The target is a DUF4404 family protein from Methylococcales.

Target sequence: MIQDTIVKINALIERADRLTSEQRRQLLDLIAQLQRDIQLIETVDHEQAQSVAVLAKLASHEYLRAEQNPELIAMAEKGLALAIEDYEESHPKLYQTLQSLCIALRGLGV

Starting nanobody, numbered sequentially along its chain: QVQLQESGGGLVQPGGSLRLSCAASGTNLVLFSMGWYRQAPGKERELVASIKVKGRTNYAESVEGRFTISRDNVKNTLYLQMNSLKPEDTAMYYCRDGFFKSWGQGTQVTVSS

Predicted structure:
Amino acid sequence: MIQDTIVKINALIERADRLTSEQRRQLLDLIAQLQRDIQLIETVDHEQAQSVAVLAKLASHEYLRAEQNPELIAMAEKGLALAIEDYEESHPKLYQTLQSLCIALRGLGV
Amino acid sequence: QVQLQESGGGLVQPGGSLRLSCAASGTNLVLFSMGWYRQAPGKERELVASIKVKGRTNYAESVEGRFTISRDNVKNTLYLQMNSLKPEDTAMYYCRDGFFKSWGQGTQVTVSS
């Protein structure tokens, strides 16, 4: 389930035409780190780990599609914020990885 | 990108009140954890109050009971109600987005008799 979601995010990044080689590598590295960070919470809270993975996929999809929908981007980002707020202190690496992902994705769209 | 603009500062007497506003705008508007910071001349910027996505608030000890942070998610506006102001509250006040680490330009609060 979570691994399938990560595979789908990587596929979105690999096929996105707007990315330079450097942007693609940066995003793939962040997704690899995200996978490792999610594994740290998966054993404690599987449902929350699934929510984070799905929301990261939605954000990636909405940022990388050719015709962006700003309302869906905002919803995905808000969903991530709600899903990970409790982890800022206990799992700061996961929180930081998701921040970096959103910042990198925003740099593409704006 | 989120853009932050503070307003509501000014000159006020000790014991007075001010309400600061921070308007957030941008194409992908999301209000994450937000905070008010202040910087007095010659000092480092310090956290005054914060509010989490789910609404939990934190305050610096020096302002607790006197200041109230709040937000309006419809207007995408963050507020700081400052009551019982003291000369030591004199500073430039900044709002900050805690997720994207964006800062506003600041609004001056001056408390003097």

All structures and binding outcomes here are computational estimates, and none has been measured.

Variant 1 makes the replacements S33Y and F100V in the starting nanobody, our first parent. Ser33 in CDR1 grazes the target's Glu85, while Phe100 in CDR3 rests against Cys102, Ile103 and Arg106 on a target helix. The variant is predicted to bind worse, and the model cannot place it reliably. Valine may be too small to cover the helix, or tyrosine too bulky for serine's place.

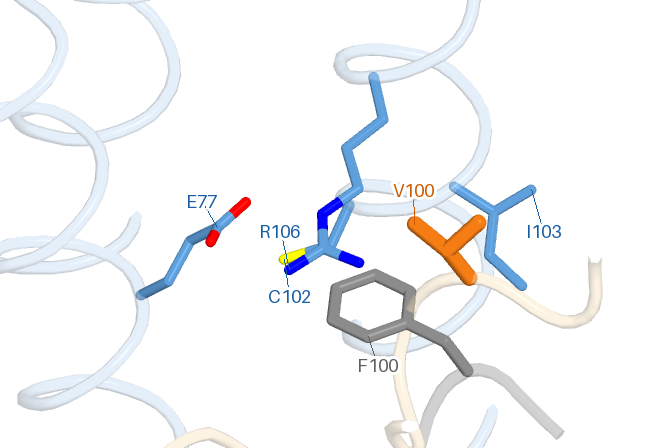
F100V is shown beside target Glu77, Cys102, Ile103 and Arg106, with the old side chain gray, the new one orange and target residues blue. Only one of the repeated predictions is pictured each time, with dashes for its possible hydrogen bonds; the text follows the consensus of the predictions, so the two can differ.

Variant 2 combines V53I and F99E. Val53 in CDR2 touches target Leu82 and Glu85, and Phe99 in CDR3 meets target Tyr95, Gln99 and Cys102. This pair scores far below the parent. No dependable structure emerges, but burying a carboxylate where an aromatic ring sat is a plausible cost.

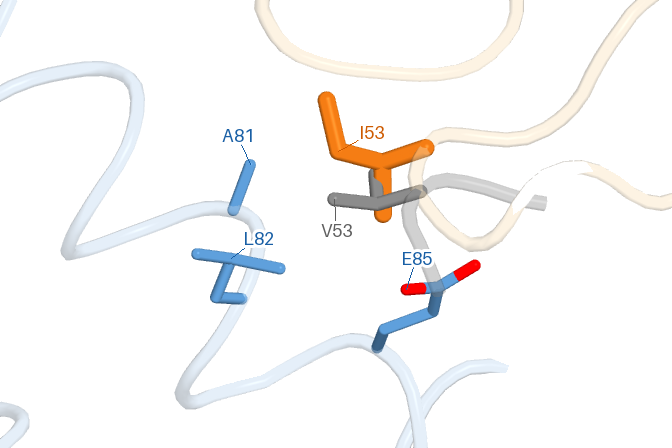
V53I is shown with target Ala81, Leu82 and Glu85.

Variant 3 pairs V53I with F99W, again replacing the valine beside target Leu82 and the phenylalanine beside target Tyr95. The modelled interface improves greatly, and this becomes the parent. Both positions keep their contacts, including backbone hydrogen bonds to target Glu85 and Gln99. Ile53 also reaches target Ala81, while Trp99 adds Ala81, Ile84 and Leu98. The larger ring probably fills a hydrophobic space between the target's helices. Position 99 alone separates this variant from the previous one, although the gain over the starting nanobody may involve both replacements.

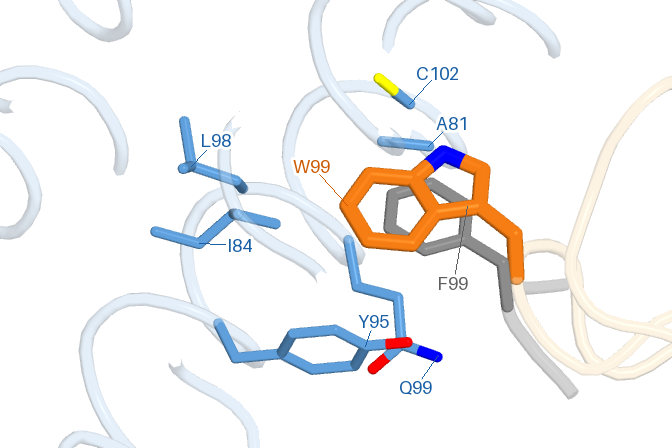
F99W is shown among target Ala81, Ile84, Tyr95, Leu98, Gln99 and Cys102.

Variant 4 introduces K54T and F100L. Lys54 in CDR2 touches target Leu82, makes a backbone hydrogen bond to Glu85 and forms a salt bridge with Asp86. Phe100 now meets target Glu77 as well as its earlier partners. The replacements are predicted to destabilize the complex severely, and no trustworthy pose results. Losing the charge pair, the aromatic ring or both could be responsible.

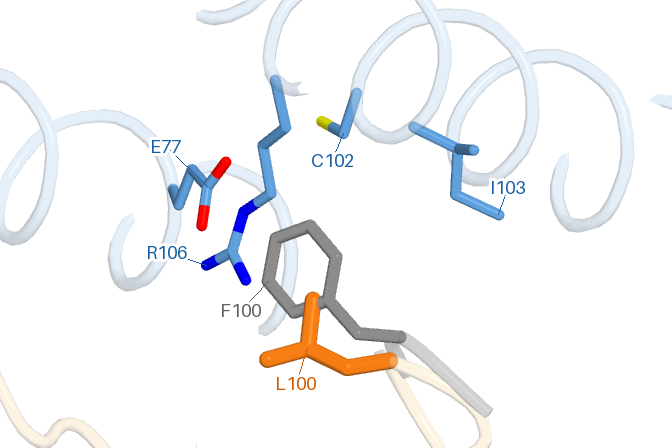
F100L is shown with target Glu77, Cys102, Ile103 and Arg106.

Variant 5 carries T27R and G98I. Thr27 in CDR1 has no consistent contact, and Gly98 in CDR3 makes a backbone hydrogen bond to target Gln99. The variant is predicted to bind better, so both replacements pass into the new parent. Arg27 only brushes target Pro70 and Val110, Ile98 keeps the backbone bond, and the binder's Lys101 gains contact with target Ile103. Replacing flexible glycine may steady CDR3, but that effect cannot be separated from the arginine's.

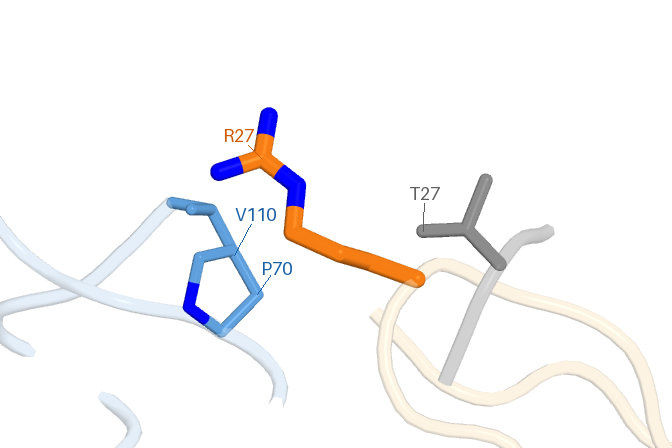
T27R is shown near target Pro70 and Val110.

Variant 6 makes V30D and K101M. Val30 in CDR1 leans on target Lys78, and Lys101 in CDR3 lies along target Gln99 and Ile103. By the model, the variant is less likely to bind. Both new side chains keep the same partners, so the contacts do not explain the decline.

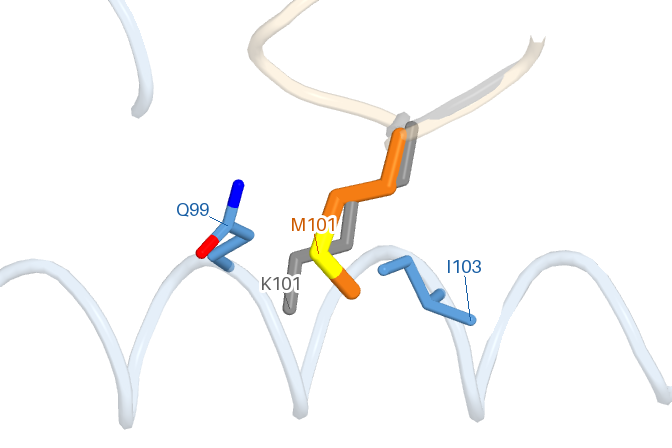
K101M is shown with target Gln99 and Ile103.

Variant 7 combines L31Q and F100L. Leu31 in CDR1 has no lasting partner, whereas Phe100 spans target Glu77, Cys102, Ile103 and Arg106. The modelled interface deteriorates. Gln31 touches and hydrogen-bonds to target Lys78, but Val30 loses its contact there, and Leu100 retains only Arg106. The binder's Arg27 also comes close to that positively charged target residue. Lost packing and charge repulsion probably outweigh the new bond.

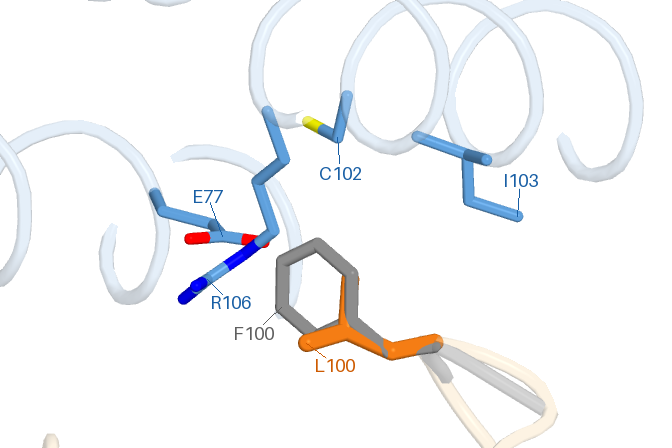
F100L is shown beside target Glu77, Cys102, Ile103 and Arg106.

Variant 8 pairs V30D with S33A. In the parent, Val30 contacts target Lys78 and Ser33 just reaches target Glu85. The variant scores about level with the parent, which is kept. Asp30 skims target Ala74 and Lys78, and Ala33 skims Glu85, suggesting that both positions are peripheral. This points toward K101M as the liability in variant 6, unless alanine is offsetting a cost of aspartate here.

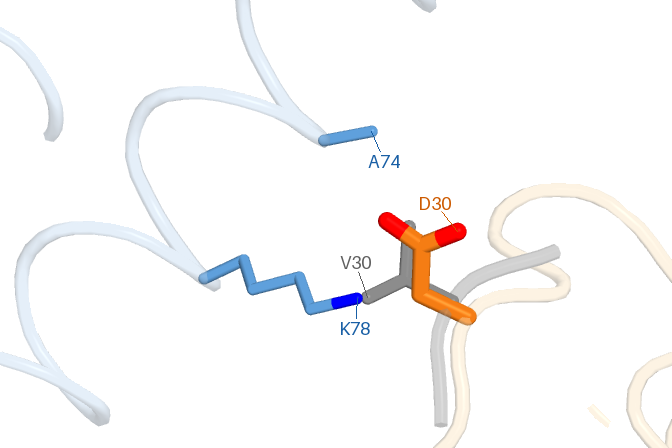
V30D is shown with target Ala74 and Lys78.

Variant 9 introduces I53H and F100K. Ile53 sits against target Ala81, Leu82 and Glu85, and Phe100 covers the patch around target Cys102 and Ile103. Predicted binding is far worse, with no reliable placement on the target. Both replacements put polar groups where hydrophobic side chains were, which likely makes these positions harder to bury.

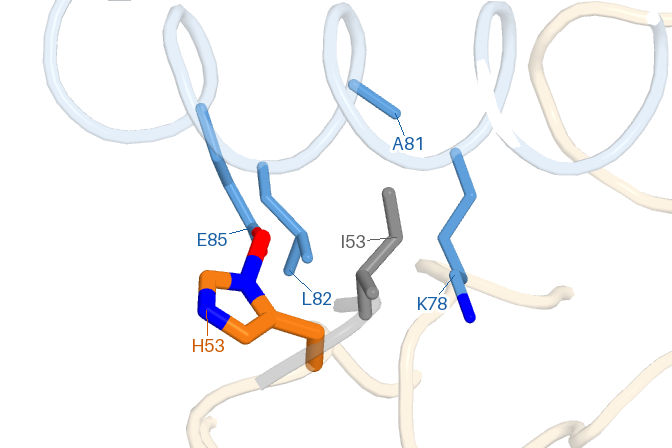
I53H is shown with target Lys78, Ala81, Leu82 and Glu85.

Variant 10 makes K54M and K101V. Lys54 engages target Leu82, Glu85 and Asp86, while Lys101 touches target Gln99 and Ile103. The modelled interface deteriorates sharply. Met54 keeps Leu82 but loses the salt bridge and backbone bond, and Val101 hardly reaches Gln99. The binder's Arg56 takes over the pairing with target Asp86, yet its Lys52 loses a salt bridge to target Glu88. These acidic residues seem to favor the original lysine arrangement, though reduced packing at 101 may also matter.

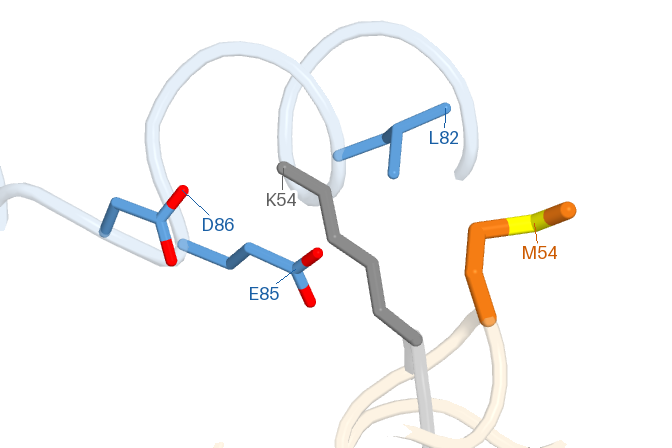
K54M is shown with target Leu82, Glu85 and Asp86.

Variant 11 carries W99R and F100Y. Trp99 nestles among target Ala81, Ile84, Tyr95, Leu98, Gln99 and Cys102, with Phe100 alongside it on the Ile103 patch. The model finds this variant much less likely to bind and settles on no clear pose. Arginine brings charge to a largely nonpolar site, and tyrosine adds a hydroxyl that may lack a partner.

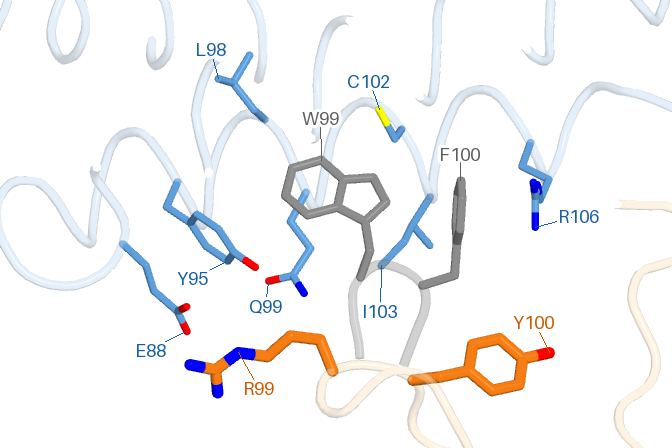
W99R and F100Y are overlaid on the parent's pose, with target Glu88, Tyr95, Leu98, Gln99, Cys102, Ile103 and Arg106.

Variant 12 combines W99Y and K101Q. Trp99 bridges the target helices carrying Ile84 and Leu98, and Lys101 rests on target Gln99 and Ile103. The pair scores far below the parent, and its contacts cannot be assigned with confidence. An aromatic ring alone may not reproduce tryptophan's broad surface, although losing the lysine could contribute.

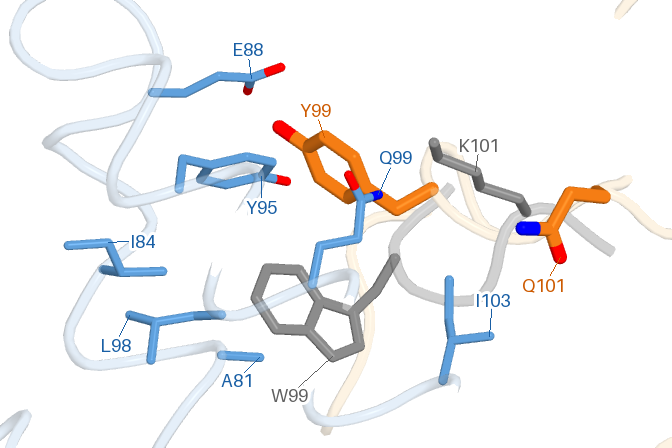
W99Y and K101Q are overlaid on the parent's pose, with target Ala81, Ile84, Glu88, Tyr95, Leu98, Gln99 and Ile103.

Variant 13 makes I53A and I98M. Ile53 contacts target Ala81, Leu82 and Glu85, and Ile98 has its backbone bond to target Gln99. Together the replacements are predicted to destabilize the complex greatly. Both backbone bonds survive, but Ala53 packs only against Leu82. Although the binder's Lys54 gains packing with Glu85, Trp99 loses Ala81. Shrinking position 53 may therefore loosen the neighboring tryptophan's fit, with methionine's share unresolved.

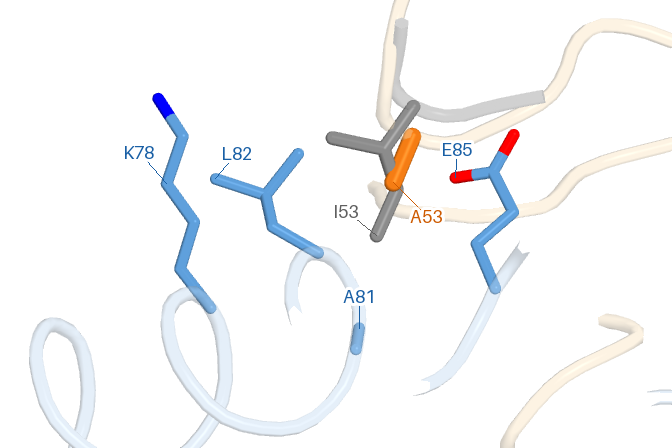
I53A is shown with target Lys78, Ala81, Leu82 and Glu85.

Variant 14 introduces W99I and F100W. Trp99 occupies the site lined by target Ile84, Tyr95 and Leu98, and Phe100 reaches from target Glu77 to Ile103. The variant is predicted to bind much worse. Ile99 keeps its backbone bond but packs only against Ala81 and Tyr95, while Trp100 loses Ile103. The binder's Ser33 gains a hydrogen bond to target Glu85, and its Phe32 loses Ala81. A tryptophan next door apparently cannot fill the space vacated at 99.

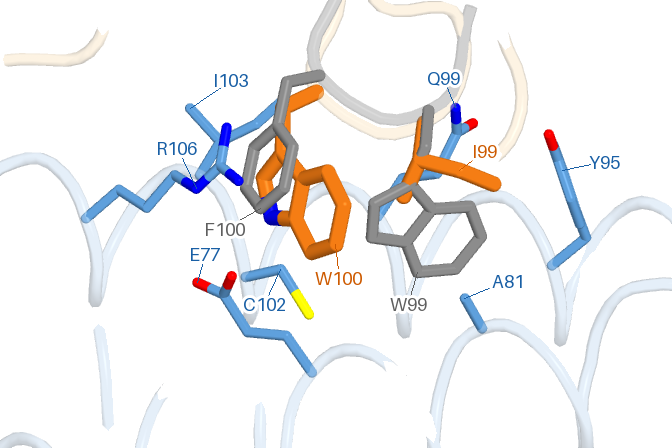
W99I and F100W are shown with target Glu77, Ala81, Tyr95, Gln99, Cys102, Ile103 and Arg106.

Variant 15 pairs F32V with I53V. Phe32 in CDR1 lies across target Glu77, Lys78 and Ala81, and Ile53 continues along that helix to Leu82 and Glu85. The modelled interface deteriorates greatly. Val32 loses Glu77, and both Val53 and Trp99 lose Ala81. Elsewhere, Val30 shifts from target Lys78 to Ala74, and the binder's Asn28 gains a backbone hydrogen bond to target Arg106. As in variant 13, smaller side chains seem to leave the surface around Ala81 poorly covered.

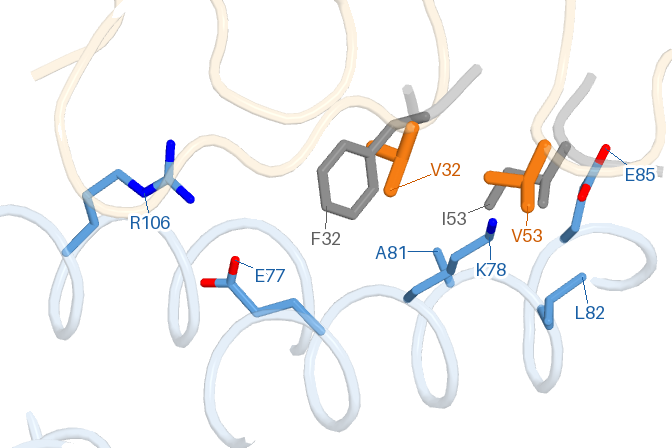
I53V and F32V are shown with target Glu77, Lys78, Ala81, Leu82, Glu85 and Arg106.

Variant 16 carries I53L and K101R. Ile53 touches target Ala81, Leu82 and Glu85, and Lys101 touches target Gln99 and Ile103. It scores below the parent. Arg101 adds hydrogen bonds to the target's Gln99, Ser100 and Gln96 backbone, and the binder's Lys52 adds one to the Glu85 backbone. However, Leu53 packs only against Leu82, Phe100 loses target Glu77 and Ile103, and Val30 loses target Lys78. Extra hydrogen bonds apparently do not repay the poorer packing.

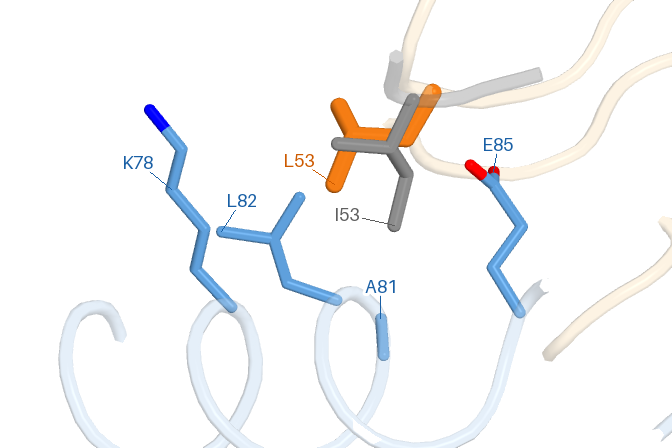
I53L is shown with target Lys78, Ala81, Leu82 and Glu85.

Variant 17 makes F32Y and F100W. Phe32 meets target Glu77, Lys78 and Ala81, while Phe100 meets target Glu77, Cys102, Ile103 and Arg106. Binding becomes less likely, by the model. Both new rings keep these partners, and the binder's Lys52 and Arg56 gain salt bridges to target Glu89, so the contacts leave the result unexplained.

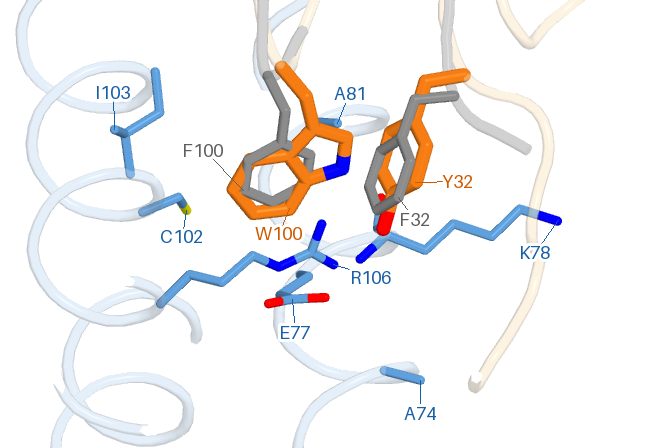
F100W and F32Y are shown with target Ala74, Glu77, Lys78, Ala81, Cys102, Ile103 and Arg106.

Variant 18 combines R27T and W99I. Arg27 lightly touches target Pro70 and Val110, and Trp99 sits between the target's helices. The variant is predicted to bind far worse and yields no convincing pose. Its similarity to variant 14 suggests that isoleucine underfills the tryptophan site, although neither variant tests W99I alone.

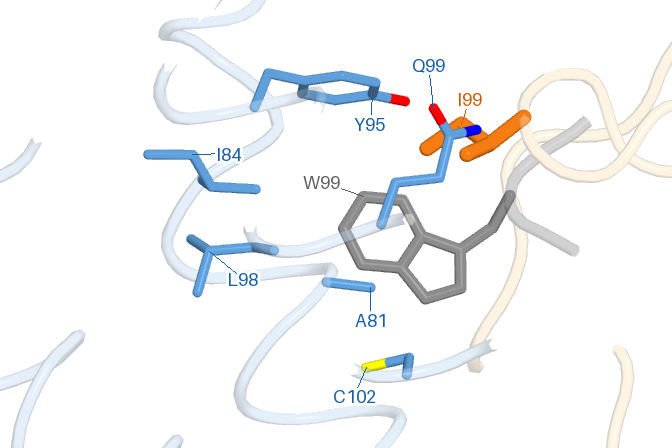
W99I is overlaid on the parent's pose, with target Ala81, Ile84, Tyr95, Leu98, Gln99 and Cys102.

The best design overall is variant 5, which carries T27R, V53I, G98I and F99W. Its interface is modelled with confidence, and it is predicted to bind far better than the starting nanobody.

Final sequence: QVQLQESGGGLVQPGGSLRLSCAASGRNLVLFSMGWYRQAPGKERELVASIKIKGRTNYAESVEGRFTISRDNVKNTLYLQMNSLKPEDTAMYYCRDIWFKSWGQGTQVTVSS

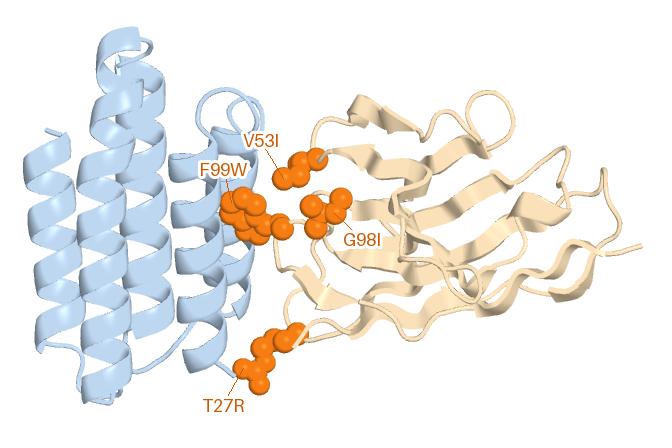
The final complex is shown with the target pale blue, the binder pale orange and the side chains that differ from the start as orange spheres.

For this target, the predictions favor closely fitted hydrophobic packing across its helices, with positive charge beside its acidic loop. Tryptophan at binder position 99 forms the center, reaching target Ala81, Ile84, Tyr95, Leu98, Gln99 and Cys102. Around it, the favored residues are isoleucine at 53, against target Ala81 and Leu82, and phenylalanines at 32 and 100, on the neighboring helical surfaces. The binder's Lys52 and Lys54 pair with target Glu88 and Asp86, and the long side chain of Lys101 lies over target Gln99 and Ile103. Backbone hydrogen bonds tie binder positions 53 and 54 to target Glu85, and positions 98 and 99 to target Gln99. Arg27 and Ile98 are favored as a pair, while binder positions 30 and 33 appear to tolerate some small side chains.

Because the replacements come in pairs, advice on any single position is an inference. The predictions argue against charged or smaller residues at 99, shortening or reshaping Ile53, exchanging either phenylalanine, and removing Lys54 or Lys101. They also disfavor accepting a new hydrogen bond or salt bridge at the expense of the central packing.